Scientist: The target is the Pru domain of the proteasomal ubiquitin receptor ADRM1 homolog rpn1302, from Schizosaccharomyces pombe.

Target sequence: RGKYGLVSVKAGKLQRKPGTNILQADHRKGVIYMQMASDELLHFYWKERARVSREVEDDYIIFPEEAEFIKIDECTTGRVYALKFKSSSQIHFYWMQEYSDEKDKETASLINQLIADP

Starting nanobody sequence: DVQLVESGGGLVQPGGSLRLSCAASGFTTDRFLLGWFRQAPGKEREFIGAIAWKKGITFYAISEKGRFTISRDNSKNTLYLQMNSLRPEDTAVYYCAKMAQGSVRSVESYNYWGQGTLVTVSS

Structure prediction before any mutation:
């Protein structure tokens, strides 16, 4: 992908309410994208789509096989995924915002392929 | 086995300079990231900056205003923190750490830590 790098997908963020299993959406329209940056490390970015600035809100460096991007089947409204770090308790939740869910699984598979072998 | 050992701390007068070292070993690749943190008495650990080892690309805390410089010497496997124009509020234990994954500025992203070296800035 040209503008956003190796993979991109429209997605918003969710936050887990402390002490619960309830996820609340951040209603902003955003994008996840991944790049091998000039540091030769794999970066997982999130930014609001409406912002014209190239600055990202989230910038996570992921070393090979140290994270998974997994569907959260417990969310019955569907289309919720998590970036789960394997070496900590950190987990970040997203909801897919593409017009159709037809490519959600393919996109998640590509994200996981990049994490395994960038 | 990753090992990180800081050195170079001590007592320094305000306005002075100090260079801290972190001897790093046990890495199986050159694709890793090491960071510097500090912890003042009664405060949380604070990110200072980090370096992506292979290309030497540095990241600094947003609040950092150019008094501190991070570098590394690949031949000695040593990370450095050059601190200039030191002030009493720079008094802290300084740590080097190895990133696991996540945000470069977040303490939770680092999974291995040295024991720290104390820097005291005082008359």
């Amino acid at each position: 992908r040209g503008k956003y790098g190796l993979v991109s997908v429209k997605a918003g963020k969710l936050q887990r309410k402390p002490g619960t299993n309830i996820l609340q959406a951040d209603h902003r329209k955003g994008v996840i994208y991944m790049q091998m940056a000039s540091d030769e490390l794999l970066h997982f970015y999130w930014k609001e789509r409406a912002r014209v600035s190239r600055e990202v809100e989230d910038d996570y460096i992921i070393f090979p096989e140290e994270a998974e991007f997994i569907k959260i089947d417990e969310c019955t409204t569907g289309r919720v995924y998590a970036l789960k770090f394997k070496s900590s308790s950190q987990i970040h939740f997203y909801w897919m915002q593409e017009y159709s869910d037809e490519k959600d699984k393919e996109t998640a598979s590509l994200i996981n392929q990049l994490i395994a072998d960038p | 086995d990753v090992q990180l050992v800081e050195s170079g701390g001590g007592l320094v007068q305000p306005g002075g300079s100090l260079r801290l070292s972190c001897a790093a070993s046990g890495f199986t690749t050159d694709r890793f990231l090491l960071g510097w943190f500090r912890q003042a008495p009664g405060k949380e650990r604070e990110f200072i900056g980090a370096i992506a080892w292979k290309k030497g690309i540095t990241f600094y805390a947003i609040s950092e205003k150019g008094r501190f410089t991070i570098s590394r010497d690949n031949s000695k496997n040593t990370l450095y923190l050059q601190m200039n124009s030191l002030r009493p509020e720079d008094t802290a234990v300084y740590y080097c750490a190895k990133m696991a994954q996540g945000s470069v500025r977040s303490v939770e992203s680092y999974n291995y830590w040295g024991q720290g070296t104390l820097v005291t800035v005082s008359s």

Every structure and binding effect discussed here is computed, not measured.

Numbering sequentially along each chain, what comes of changing the nanobody's Phe32 to Tyr, in CDR1?

Colleague: Predicted binding is about the same, so the start remains the running best. Either ring only grazes target Phe63, and the added hydroxyl finds no partner on the target. Elsewhere, binder Phe59 gains contact with target His43.

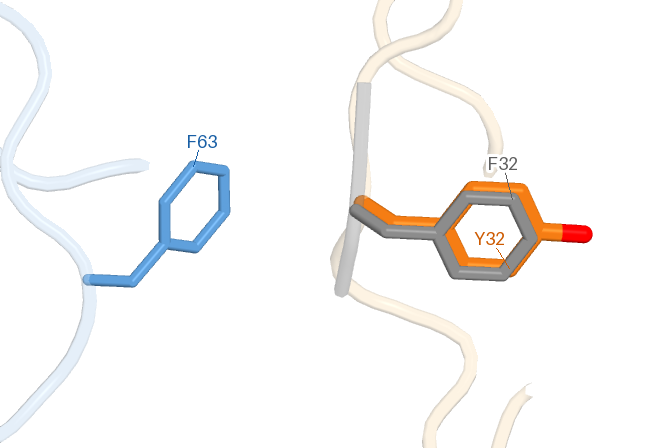
Phe32 to Tyr, with the old side chain gray, the new one orange and target Phe63 blue. Here and below, any dashes link polar atoms that lie close in one sampled model; the text counts only contacts that most of the models share.

Scientist: What about Lys55 to Leu in CDR2, with Ser109 to His in CDR3?

Colleague: The pair is predicted to impair binding greatly and is dropped. Lys55 lies against target Asp39 and Glu40, forming a salt bridge with the latter; leucine keeps only the packing on Glu40. His109 gains a hydrogen bond to target Gln90, but binder Met99 and Ser103 lose contact with target Phe63 and Tyr60, respectively. Removing a positive charge beside two acids is a plausible cost, though neither change is isolated.

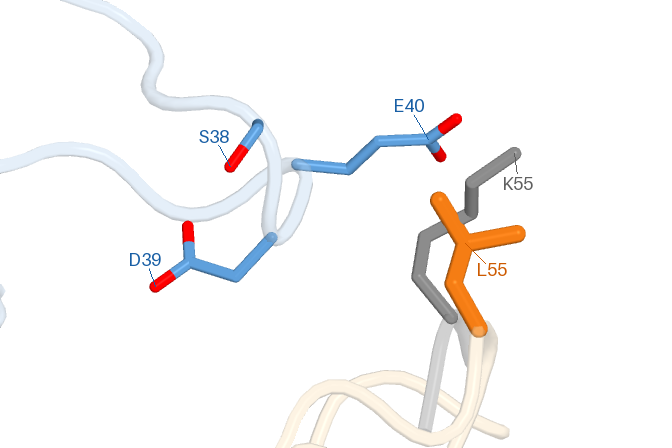
Lys55 to Leu beside target Ser38, Asp39 and Glu40.

Scientist: And Met99 to Leu, in CDR3?

Colleague: That design is superior by the score and becomes the running best. Both side chains rest on target Ile61 and Phe63, so the contacts alone don't explain the gain. The branched, less flexible leucine may fit this hydrophobic patch while giving up less freedom.

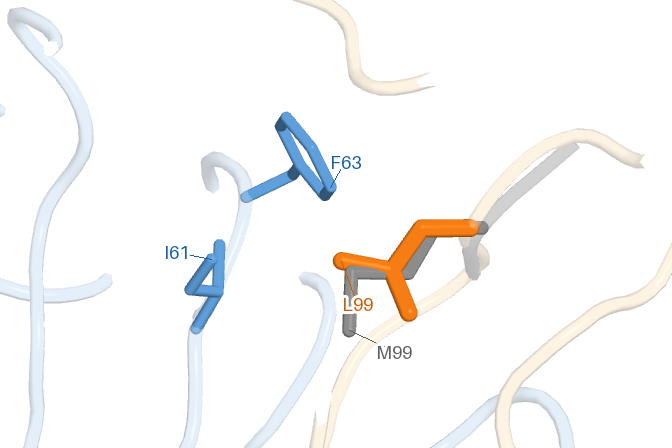
Met99 to Leu with target Ile61 and Phe63.

Scientist: With Leu99 in place, how does Phe32 to Tyr fare alongside Lys55 to His?

Colleague: It is inferior by the score, and neither change stays. Tyr32 still just brushes target Phe63. Histidine, mostly uncharged, trades the salt bridge with target Glu40 for a hydrogen bond and leaves Asp39. Since Tyr32 alone makes little difference in the starting design, the lost lysine is the likelier cause.

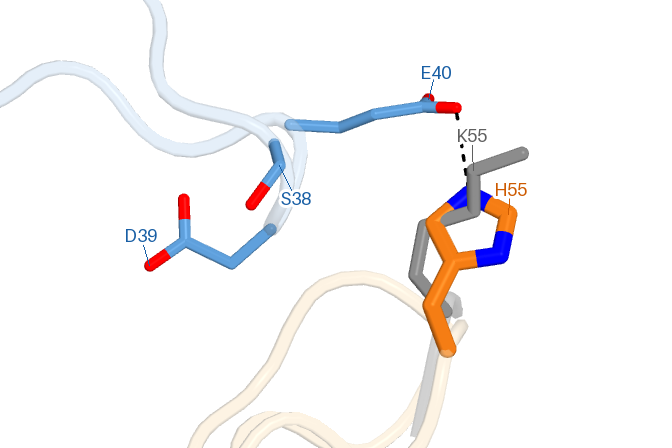
Lys55 to His near target Ser38, Asp39 and Glu40.

Scientist: What does Gln101 to Arg do in CDR3?

Colleague: It is predicted to impair binding, so glutamine stays. Arginine keeps the contact with target Phe85 and adds hydrogen bonds to Ser87 and Ser88. However, binder Arg31 loses its salt bridge to target Glu40, and binder Lys55 leaves target Asp39. Accommodating the longer side chain may disturb the fit elsewhere.

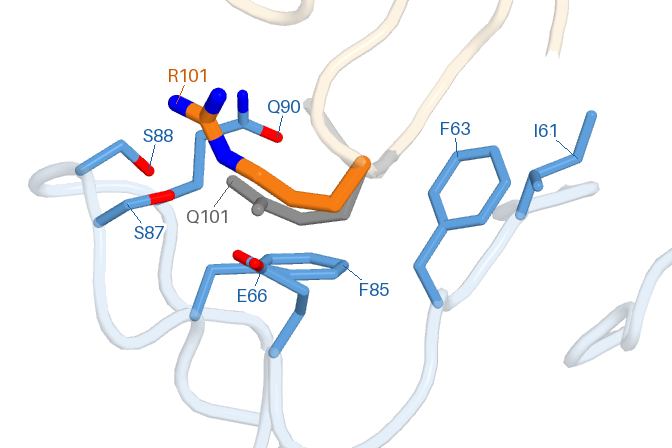
Gln101 to Arg among target residues including Phe85, Ser87 and Ser88.

Scientist: How about Phe32 to Ile?

Colleague: The design is level by the score, and the running best stands. Isoleucine lightly touches target Leu41 as well as Phe63. Binder Gln101 gains a hydrogen bond to target Ser87, while the backbone of binder Glu108 loses one to target Gln90. An aromatic ring seems dispensable here.

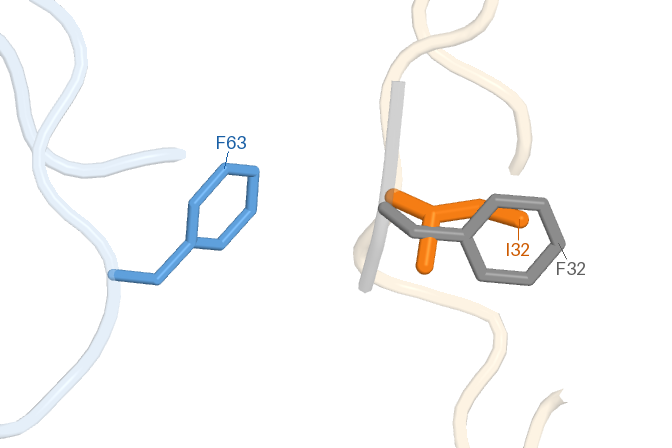
Phe32 to Ile beside target Phe63.

Scientist: And Phe32 to Val?

Colleague: This one is slightly inferior by the score and is set aside. Valine skims the same target residues as isoleucine, and binder Glu108 again loses its hydrogen bond. Now the salt bridge from binder Arg31 to target Glu40 also goes, which may account for the small difference.

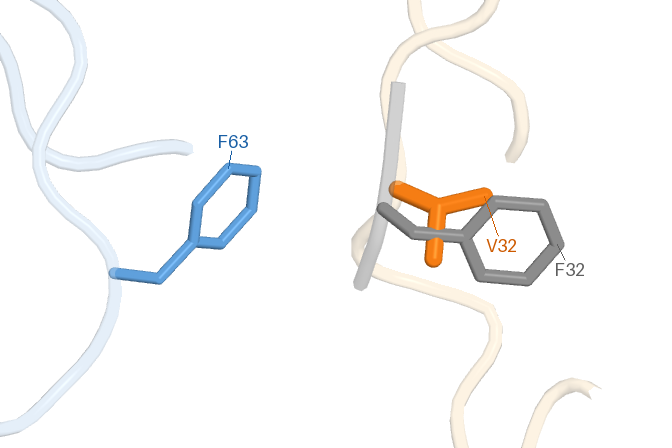
Phe32 to Val beside target Phe63.

Scientist: What happens with Gly102 to Trp, in CDR3?

Colleague: It is predicted to impair binding severely, so glycine stays. Gly102 makes a backbone-to-backbone hydrogen bond with Ile61, in a target strand. With tryptophan, the nanobody cannot be placed reliably, leaving no new contacts to interpret. A large side chain may be costly to fit where the backbones come so close.

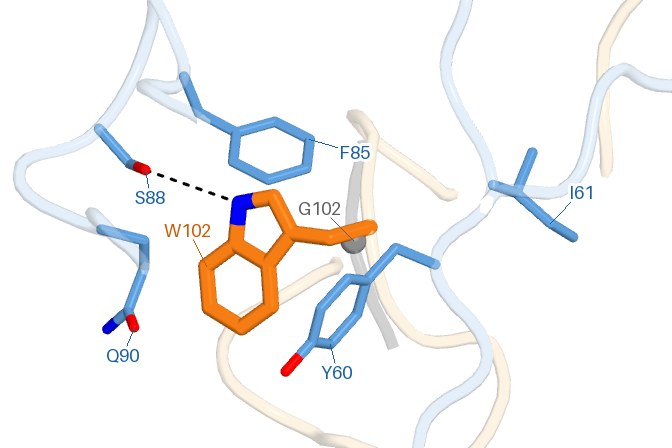
Gly102 to Trp with target Tyr60, Ile61, Phe85, Ser88 and Gln90.

Scientist: What about Leu33 to Val in CDR1, with Lys54 to Arg in CDR2?

Colleague: Together they are predicted to improve binding slightly, and both join the running best. Leu33 sits against target Leu41, whereas valine makes glancing contact with Leu41, Ile61 and Phe63. Arg54 keeps lysine's salt bridge to target Glu40 without the packing, and binder Arg31 gains a hydrogen bond to that glutamate's backbone. Neither change can be credited alone.

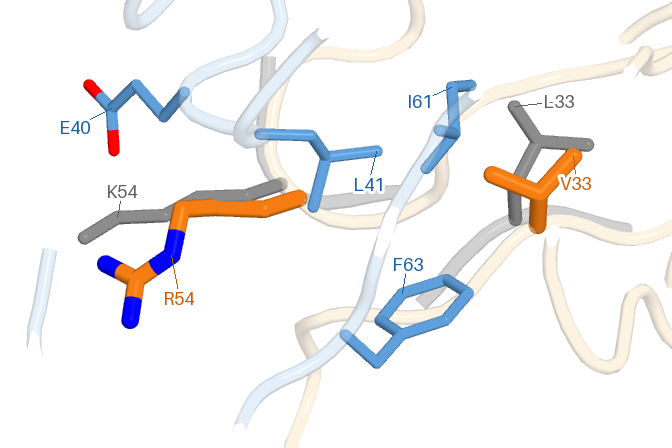
Leu33 to Val and Lys54 to Arg with target Glu40, Leu41, Ile61 and Phe63.

Scientist: From there, what follows from Ala52 to Asn in CDR2, with Gly102 to Met?

Colleague: The design is far inferior by the score, and both changes are dropped. Ala52 rests against target Asp39 and Gly102 bonds to the backbone of target Ile61, but the altered complex is too uncertain to show what replaces these contacts. Either larger side chain could crowd the interface. The tryptophan result casts suspicion on position 102 without clearing Asn52.

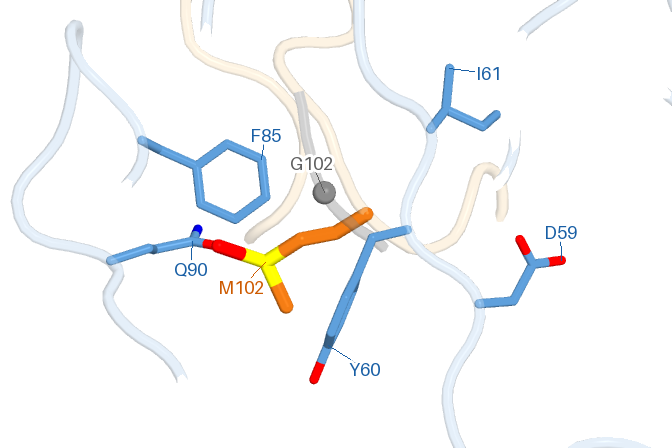
Gly102 to Met with target Asp59, Tyr60, Ile61, Phe85 and Gln90.

Scientist: How does Gln101 to Lys fare?

Colleague: It is predicted to impair binding greatly and is not kept. In the running best, glutamine lies against target Glu66 and Phe85. Lysine retains Phe85, forms a salt bridge with Glu66 and adds hydrogen bonds to target Lys86 and Gln90. Yet binder Leu99 comes off target Phe63, and binder Glu108 loses its backbone bond to Gln90. As with arginine, a long, positive side chain may gain polar contacts at the expense of the wider fit.

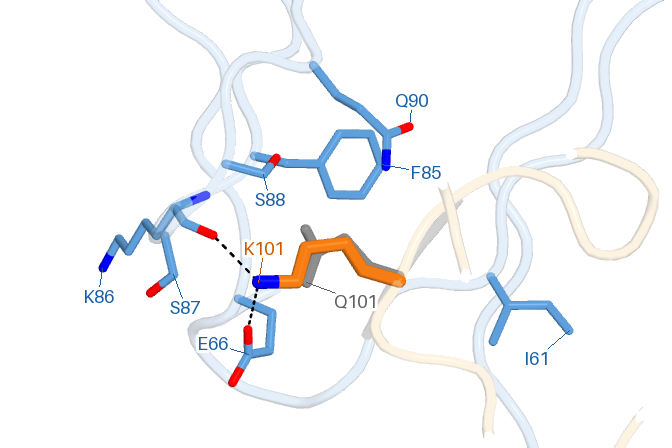
Gln101 to Lys among target residues including Glu66, Phe85, Lys86 and Gln90.

Scientist: And Gln101 to Ser?

Colleague: It is predicted to improve binding, giving a new running best. Serine still touches target Phe85 and forms hydrogen bonds to target Glu66 and the backbone of target Phe63, although binder Glu108 loses its backbone bond to target Gln90. The short side chain probably reaches these partners without displacing its neighbors.

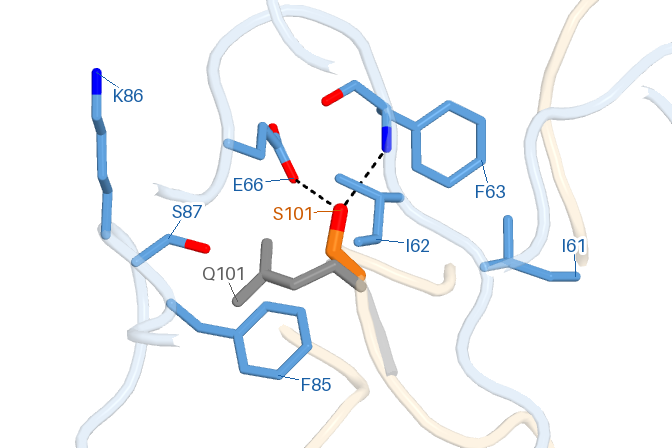
Gln101 to Ser among target residues including Phe63, Glu66 and Phe85.

Scientist: With Ser101 carried forward, what does Asp30 to Asn do in CDR1?

Colleague: Predicted binding hardly moves, so aspartate stays. Neither residue is in consistent contact with the target, which may be why removing the charge matters little. Elsewhere, binder Val104 leaves target Ile61.

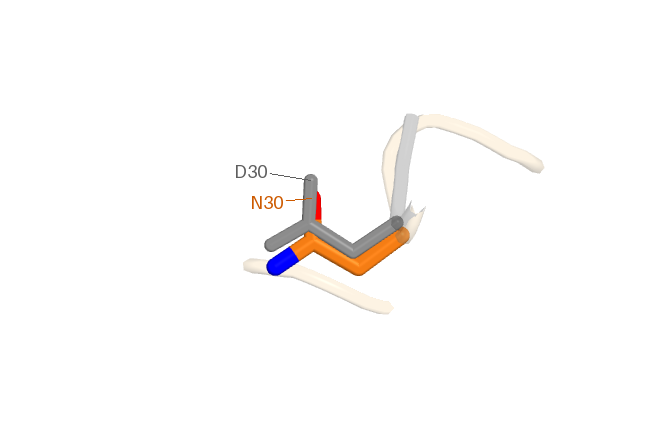
Asp30 to Asn, with no target residue near enough to be drawn.

Scientist: How about Phe59 to Tyr in CDR2, with Ala100 to Met in CDR3?

Colleague: That design roughly ties with the running best by the score, and neither change is kept. Phe59 only skims target Asp39 and Ile61, while tyrosine hydrogen-bonds to Asp39. Ala100 grazes target Phe63, Glu66 and Ser87, while methionine settles against Ser87. Binder Ser101 also gains contacts, but binder Val104 and Glu108 lose their packing on target Ile61 and Gln90, respectively, so gains and losses may cancel.

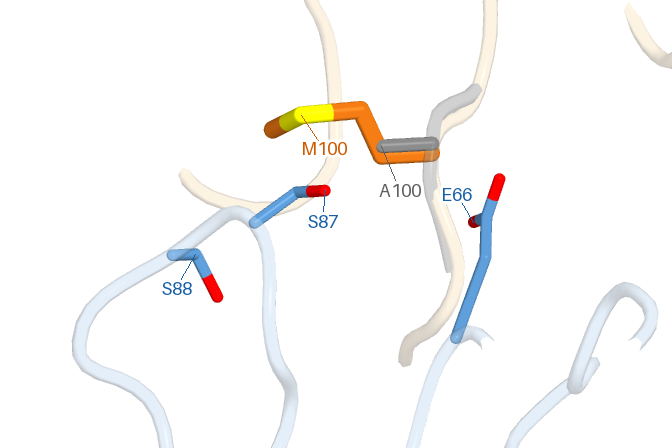
Ala100 to Met near target Glu66, Ser87 and Ser88.

Scientist: What comes of Gly102 to Tyr?

Colleague: It is inferior by the score, so glycine remains. Tyrosine preserves the backbone bond to target Ile61, lies against target Tyr60, Phe85, Gln90 and His92, and hydrogen-bonds to the last two. However, binder Ser103, Val104 and Glu108 lose their packing on the target. A large residue can evidently be modelled here, but seemingly at a cost to the rest of the loop.

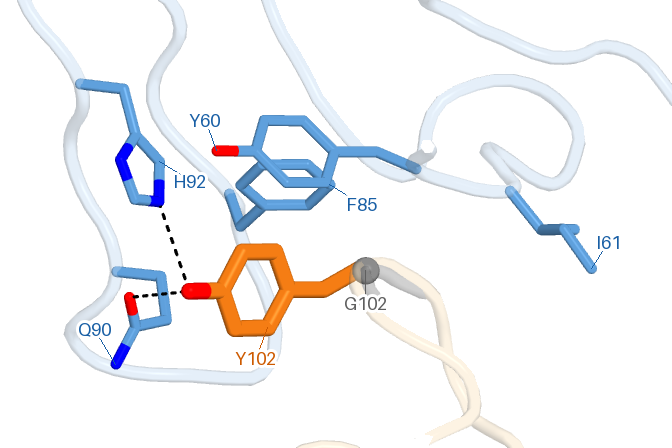
Gly102 to Tyr with target Tyr60, Ile61, Phe85, Gln90 and His92.

Scientist: And Phe32 to Tyr on the present running best?

Colleague: Predicted binding is again essentially unchanged, and phenylalanine stays. Both rings make only faint contact with target Phe63, as in the starting design.

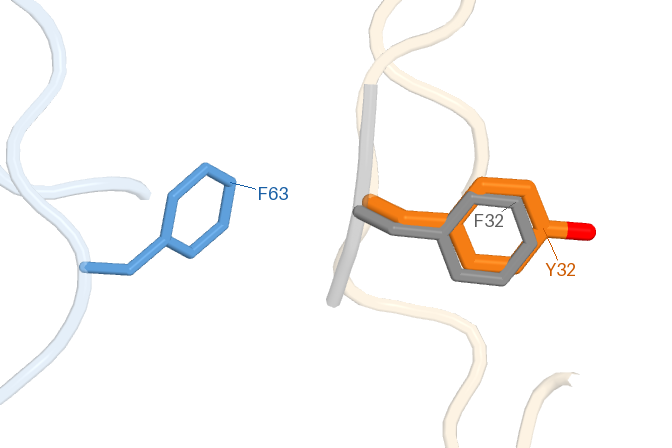
Phe32 to Tyr beside target Phe63.

Scientist: Which design is best overall?

Colleague: It is the one carrying Leu33 to Val, Lys54 to Arg, Met99 to Leu and Gln101 to Ser. It is far superior to the start by the score, and its interface is predicted with confidence.

Final sequence: DVQLVESGGGLVQPGGSLRLSCAASGFTTDRFVLGWFRQAPGKEREFIGAIAWRKGITFYAISEKGRFTISRDNSKNTLYLQMNSLRPEDTAVYYCAKLASGSVRSVESYNYWGQGTLVTVSS

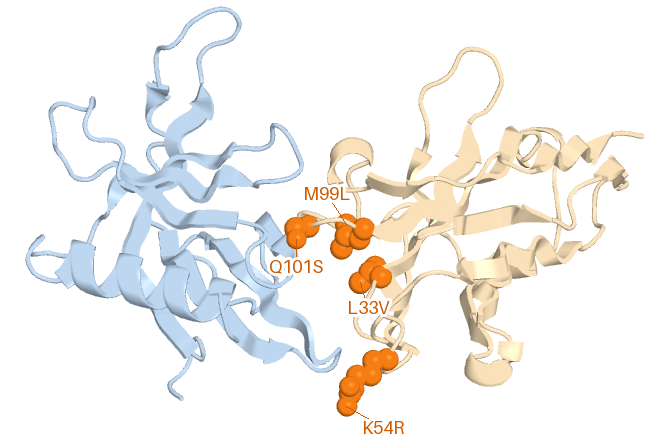
The whole final complex, with the target pale blue, the binder pale orange and the side chains that differ from the start as orange spheres.

Scientist: What does this target want from a binder?

Colleague: The predictions favor positive charge in CDR2 facing target Asp39 and Glu40. Binder Arg54 and Lys55 form salt bridges to Glu40, while binder Ala52 and Ile57 rest on Asp39. In CDR3, they favor leucine at 99 against target Ile61 and Phe63, a small hydrogen-bonding serine at 101, and glycine at 102 pairing with the target backbone. Binder Ser103 and Val104 extend the packing over target Tyr60 and Ile61, and binder Glu108 and Ser109 meet target Gln90.

They disfavor replacing Lys55 with an uncharged residue, long positive side chains at 101, and bulk at 102. The changes tried at binder positions 30, 32, 59 and 100 bring no predicted gain, and extra contacts seem to offer little when neighboring residues lose theirs.